# Designing a minibinder for a Nitrospira TraR/DksA regulator

The target is a TraR/DksA family transcriptional regulator from Nitrospira.

Target sequence: MTQPTLDYDHFRATLLTLQRELLAVSATGQEAAQPVELDQTAVGRVSRMDALQQQAMAQAAQQRRHIQLQRIESALQRLENGKFGWCVRCGEEISRKRLDVDPTAPLCIACADGRNP

Starting binder, 92 residues: SPPSEEDIEKVKKFAKEQKEYFSRLINELREEKGEESGVNLDEIYEKLKEKKEEFKERMIKEGNPPLSILFQFIVFPYVEFALEVVEELRSQ

All structures and effects of substitutions here are computed, not measured.

## The binder's first and third helices

Assuming the I69P/P77Q candidate were built, would it be expected to bind better than the starting sequence?

Prediction: Probably not; it would fall short. Neither has a reliable binding pose, so contacts cannot explain the difference. Both substitutions sit in helix 3, where a new proline could disrupt backbone hydrogen bonding.

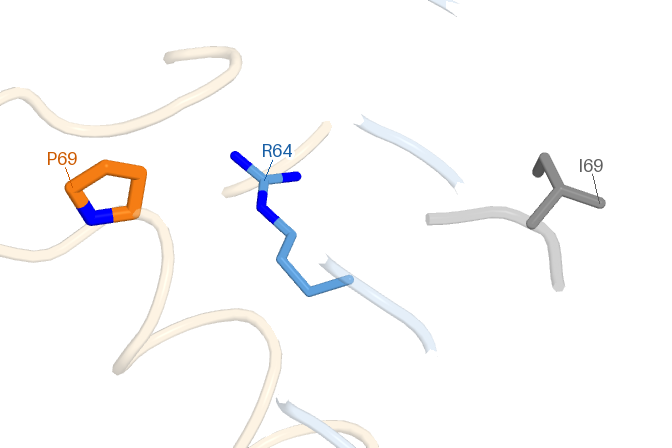
I69P near target Arg64, with the old binder laid onto the new pose; close-ups show old side chains gray, new ones orange and target residues blue. Only one of the repeated predictions is pictured each time, with dashes for its possible hydrogen bonds; the text follows the consensus of the predictions, so the two can differ.

Is K12R/P65L predicted to outperform the parent sequence, still the starting binder?

Prediction: No, it underperforms. Arginine keeps the positive charge in helix 1 and leucine adds hydrophobic bulk to helix 3, but the binder's placement remains uncertain.

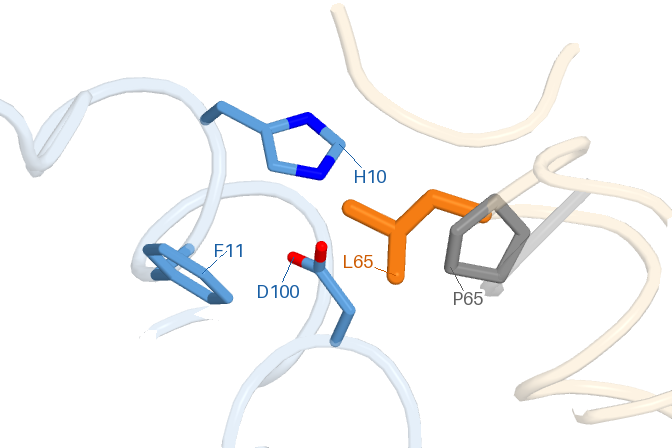
P65L with target His10, Phe11 and Asp100.

Is K19F/P66I predicted to strengthen or weaken binding?

Prediction: Weaken it. Helices 1 and 3 each gain a large nonpolar side chain, yet no dependable pose emerges to explain the decline.

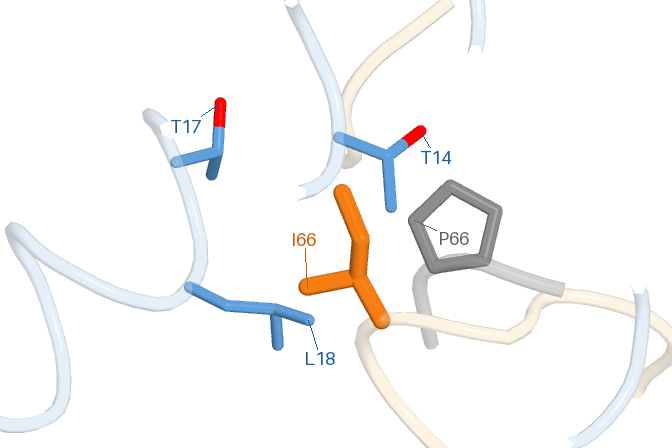
P66I with target Thr14, Thr17 and Leu18.

Is I26S/I69T expected to compromise binding?

Prediction: Yes, it is. Each of the two helices trades an isoleucine for a smaller, polar residue. That removes hydrophobic surface, though there are still no trustworthy contacts to compare.

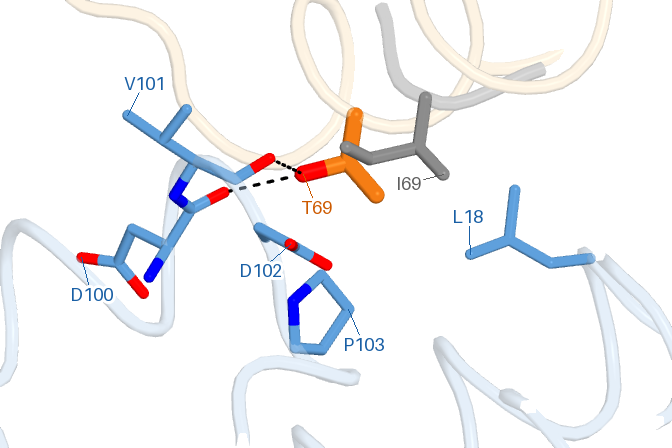
I69T with target Leu18 and Asp100 through Pro103.

If K19F/F73M were built, would it be expected to beat the parent sequence?

Prediction: Most likely, yes, and by a wide margin. A well-defined pose appears. In helix 1, Phe19 lies against target Gln54, Met57 and Ala58, while in helix 3, Met73 meets target Leu22 and Gln68.

An aromatic ring plausibly suits the first patch, and flexible methionine may adapt to the second. K19F also appeared in a losing candidate, so it is no guarantee by itself. This pair becomes the parent sequence.

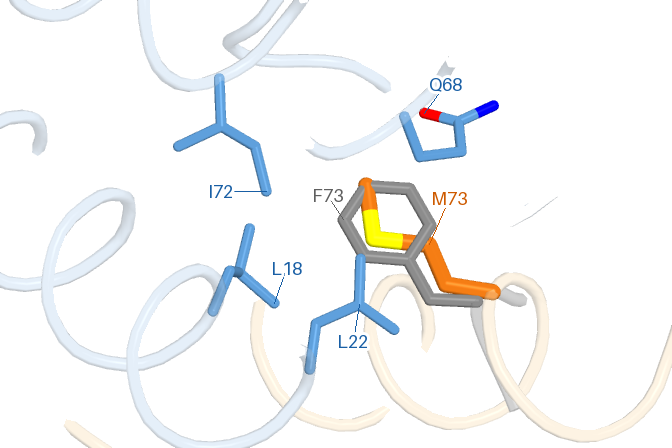
F73M with target Leu18, Leu22, Gln68 and Ile72.

## Around target Asp50, Leu18 and Arg64

Does N27R/L70I outperform the parent sequence in predicted binding?

Prediction: No, it underperforms badly, and the pose becomes uncertain. In the parent, binder Asn27 in helix 1 hydrogen-bonds to target Asp50 and touches Gln53, while binder Leu70 in helix 3 rests on target Leu18 and Glu21. Arginine may be too long despite its complementary charge, or isoleucine's branching may fit poorly.

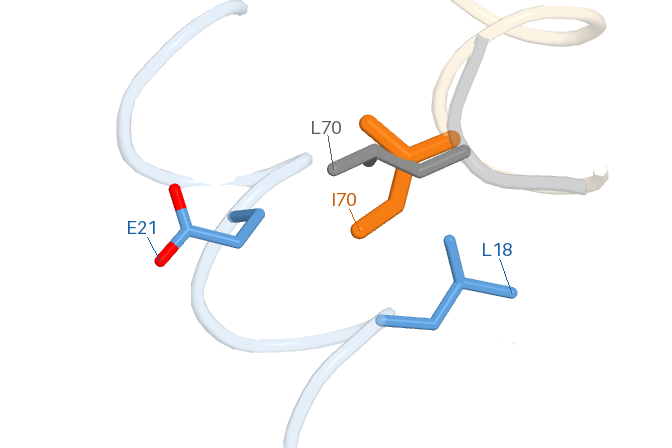
L70I with target Leu18 and Glu21.

Is P77D/E84Y predicted to tighten or loosen binding?

Prediction: Loosen it greatly, with no clear pose left. Along helix 3, the parent's Pro77 nestles against target Ala61 and Arg64, and its Glu84 forms a salt bridge with that arginine. The candidate puts a charge at a packing site and removes one from an ion pair, and either could be costly.

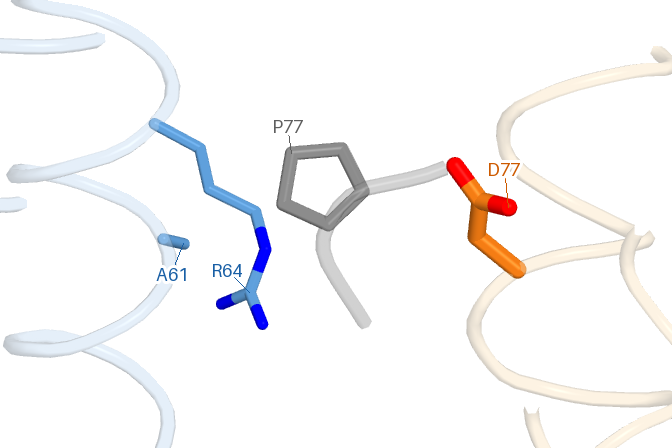
P77D with target Ala61 and Arg64, the candidate laid onto the earlier design's pose.

Does K16Q/N27A compromise predicted binding?

Prediction: It doesn't; it strengthens it. Binder Ala27 gives up asparagine's hydrogen bond but fits against target Met49, Asp50 and Gln53, and binder Arg24 gains a salt bridge to Asp50. Small, helix-friendly alanine may let the surfaces settle together.

Also in helix 1, Gln16 grazes target Gln30, where lysine had no lasting contact. Both substitutions join the parent sequence.

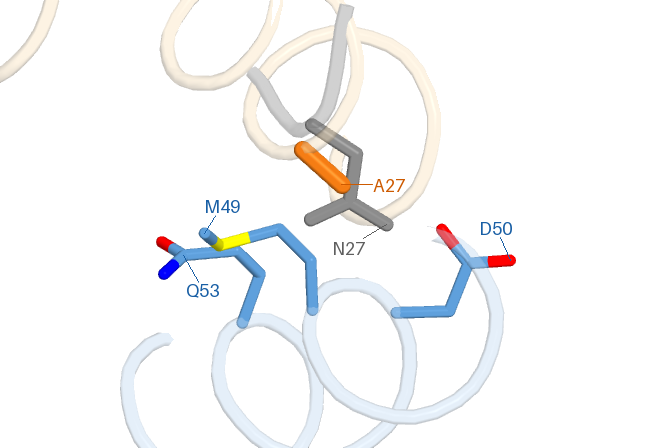
N27A with target Met49, Asp50 and Gln53.

Would R30T/I69N, if built, be expected to beat the parent sequence?

Prediction: Probably not; it would fall far short, with no settled pose. The parent's Arg30 in helix 1 touches target Met49 and hydrogen-bonds to Gln53, and its Ile69 covers target Leu18, Val101 and Pro103. Threonine probably lacks arginine's reach, and asparagine seems ill suited to a nonpolar patch.

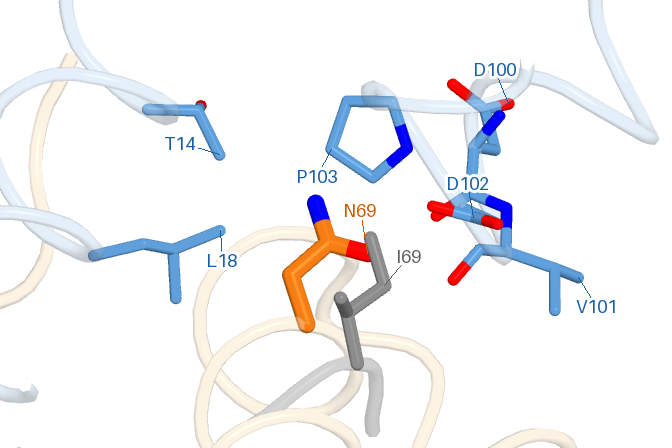
I69N with target Thr14, Leu18 and Asp100 through Pro103.

Is I69T/P77M predicted to outperform the parent sequence?

Prediction: No, it does far worse and cannot be placed reliably. Threonine offers less nonpolar surface to target Leu18, Val101 and Pro103, while methionine may crowd proline's spot beside target Ala61 and Arg64. Their separate effects are unknown.

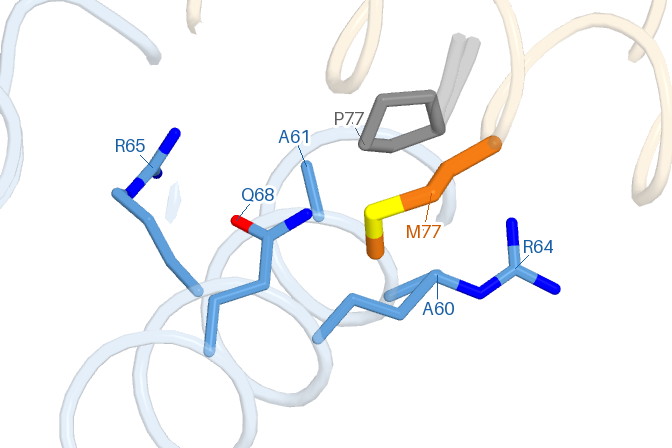
P77M with target Ala60, Ala61, Arg64, Arg65 and Gln68, the candidate laid onto the earlier design's pose.

## The binder's N-terminus and the target's first helix

Is P2L/I74L predicted to strengthen or weaken binding?

Prediction: Strengthen it. In the binder's N-terminal loop, Leu2 reaches target Ala13, whereas proline made no persistent contact. In helix 3, Ile74 packed against target Val25, and Leu74 only brushes Leu22 and Val25.

The gain could come from the new nonpolar contact or from leucine's greater comfort in a helix. Both substitutions are carried forward.

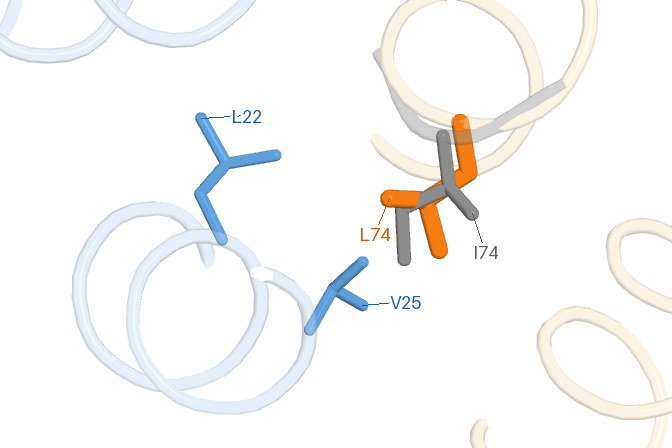
I74L with target Leu22 and Val25.

## Along the target helix from Met49 to Gln68

Is E80D/F81N expected to compromise binding?

Prediction: No, binding is about the same. In helix 3, the shorter Asp80 only skims target Arg64, losing glutamate's salt bridge. Asn81 touches just Met57 of the target, where phenylalanine also covered Ala56 and Ala60.

Binder Arg24, Ala27 and Arg30 shed contacts too, so the contacts do not explain the tie. The parent sequence stays.

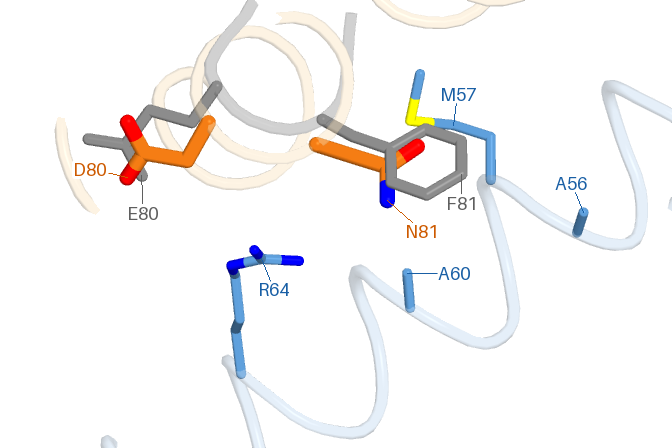
E80D/F81N with target Ala56, Met57, Ala60 and Arg64.

Assuming A27Y/P66L were built, would it be expected to bind better than the parent sequence?

Prediction: Probably not; it would fall short. Binder Tyr27 keeps target Met49 and Gln53 but loses Asp50, and binder Arg24 stops packing against Asp50 as well. The ring may be too bulky here. In helix 3, Leu66 adds target Thr17 and Leu18 to proline's contact with Thr14, without rescuing the candidate.

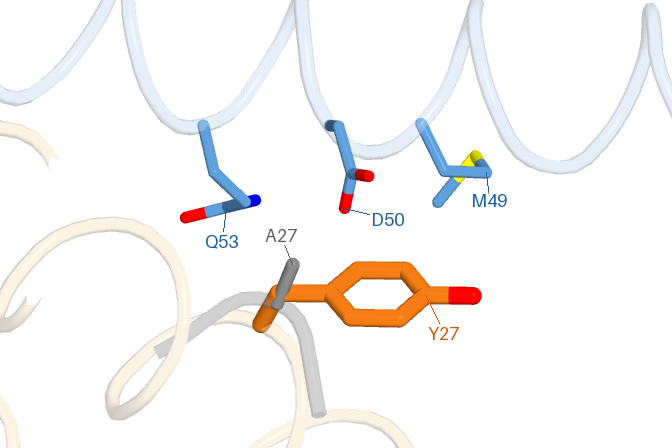
A27Y with target Met49, Asp50 and Gln53.

Does P66L/F81W outperform the parent sequence in predicted binding?

Prediction: No, it falls far behind and loses its defined pose. Tryptophan may be too large for phenylalanine's place on target Ala56, Met57 and Ala60, although replacing the proline beside target Thr14 could also contribute.

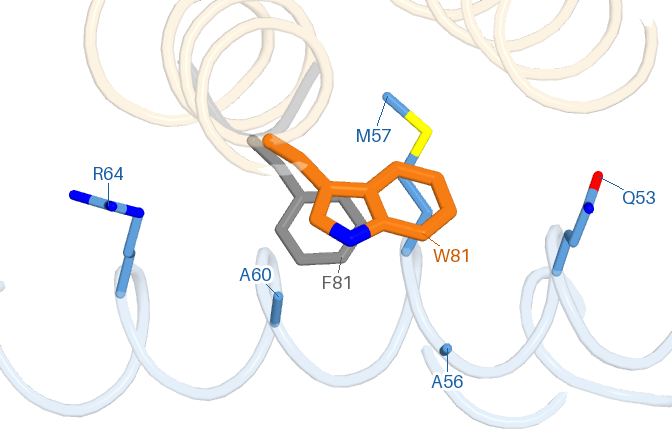
F81W with target Gln53, Ala56, Met57, Ala60 and Arg64.

## From target Leu18 across to Met57

Is P66L/I69W predicted to strengthen or weaken binding?

Prediction: Weaken it sharply. Binder Leu66 touches target Thr14 and Leu18. Binder Trp69 keeps Leu18, reaches Leu22 and hydrogen-bonds to Asp102, but gives up isoleucine's contacts with Val101 and Pro103.

Binder Met73 also loses target Leu18 and Leu22, suggesting that the large ring displaces it. New contacts from binder Phe22 and Ser23 do not make up the difference.

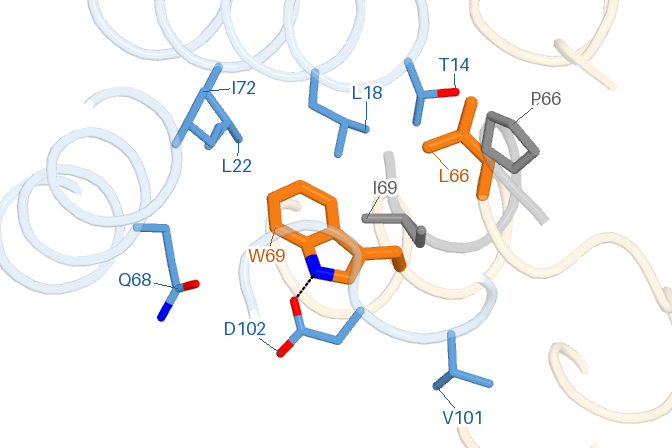
P66L/I69W with target Thr14, Leu18, Leu22, Gln68, Ile72, Val101 and Asp102.

Does F19K/M73F, which restores two starting residues, compromise predicted binding?

Prediction: Yes, it does, though the pose stays defined. Binder Lys19 leaves target Gln54, Met57 and Ala58 for a salt bridge with Glu31 and a hydrogen bond to Gln30's backbone. Binder Phe73 touches target Leu18, Leu22 and Gln68, just as methionine does. This points to lost packing at position 19, without isolating it.

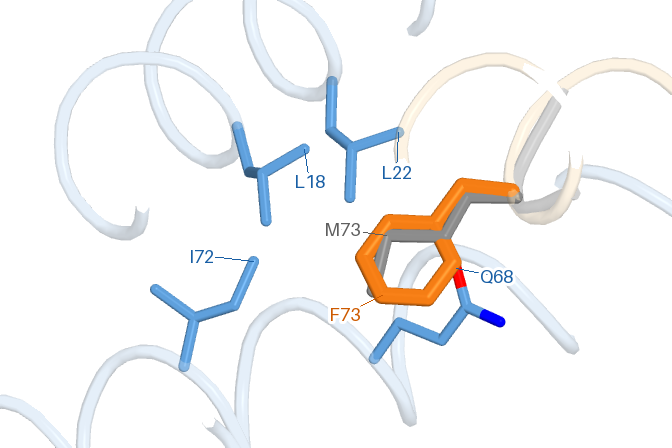
M73F with target Leu18, Leu22, Gln68 and Ile72.

If F81Y/E84D were built, would it be expected to beat the parent sequence?

Prediction: Probably not; they would be even. Binder Tyr81 preserves the ring's contacts with target Ala56, Met57 and Ala60. Binder Asp84, apparently too short, loses the salt bridge to target Arg64, which therefore seems dispensable here. The parent sequence is kept.

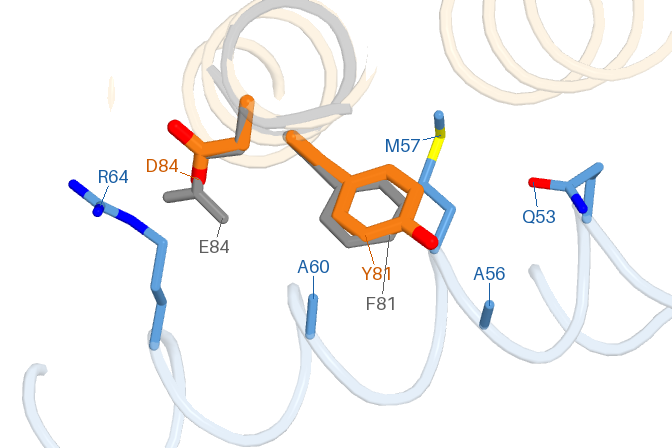
F81Y/E84D with target Gln53, Ala56, Met57, Ala60 and Arg64.

Is F19T/S23D predicted to outperform the parent sequence?

Prediction: No, it underperforms severely, with no reliable pose. Threonine probably cannot span target Gln54, Met57 and Ala58 as phenylalanine does, and aspartate brings a charge to the spot in helix 1 where Ser23 sits against target Gln54.

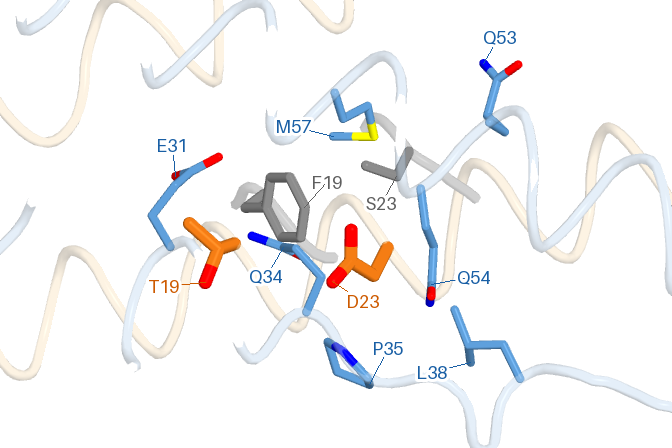
F19T/S23D with target Glu31, Gln53, Gln54 and Met57.

## What this target wants

The best design carries P2L/K16Q/F19K's reverse, K19F, along with N27A/F73M/I74L. It has a well-defined modelled interface and far better predicted binding than the starting binder.

Final sequence: SLPSEEDIEKVKKFAQEQFEYFSRLIAELREEKGEESGVNLDEIYEKLKEKKEEFKERMIKEGNPPLSILFQMLVFPYVEFALEVVEELRSQ

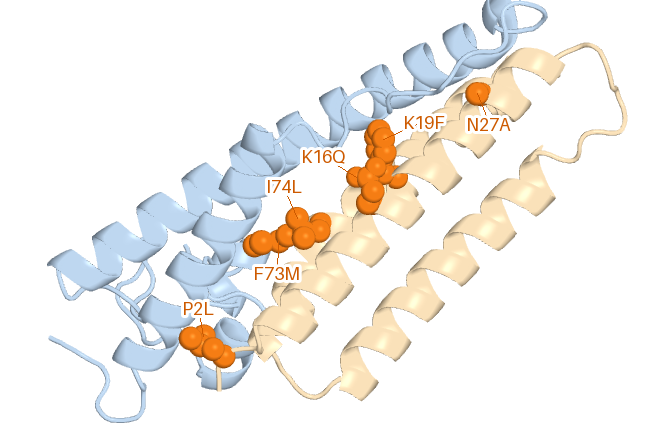
The final complex, with the target pale blue, the binder pale orange and side chains that differ from the start as orange spheres.

The predictions favor closely fitted nonpolar side chains on two binder helices, although paired substitutions leave individual contributions uncertain. On helix 1, they favor aromatic Phe19 against target Met57 and small Ala27 beside target Asp50, with binder Arg24 pairing with Asp50 and binder Arg30 reaching target Gln53.

On helix 3, they favor medium-sized hydrophobic residues, Ile69, Leu70 and Met73, around target Leu18, plus Leu74 nearby and compact prolines at 66 and 77. Leu2 adds a contact with target Ala13. The binder's acids at 80 and 84 each tolerate shortening, and position 81 accepts tyrosine or asparagine in the pairs tried.

The substitutions to avoid, on these predictions, are polar residues at 19 or 69, bulky ones at 27, tryptophan at 69 or 81, and replacements for either of those prolines. Extra contacts alone do not guarantee better predicted binding.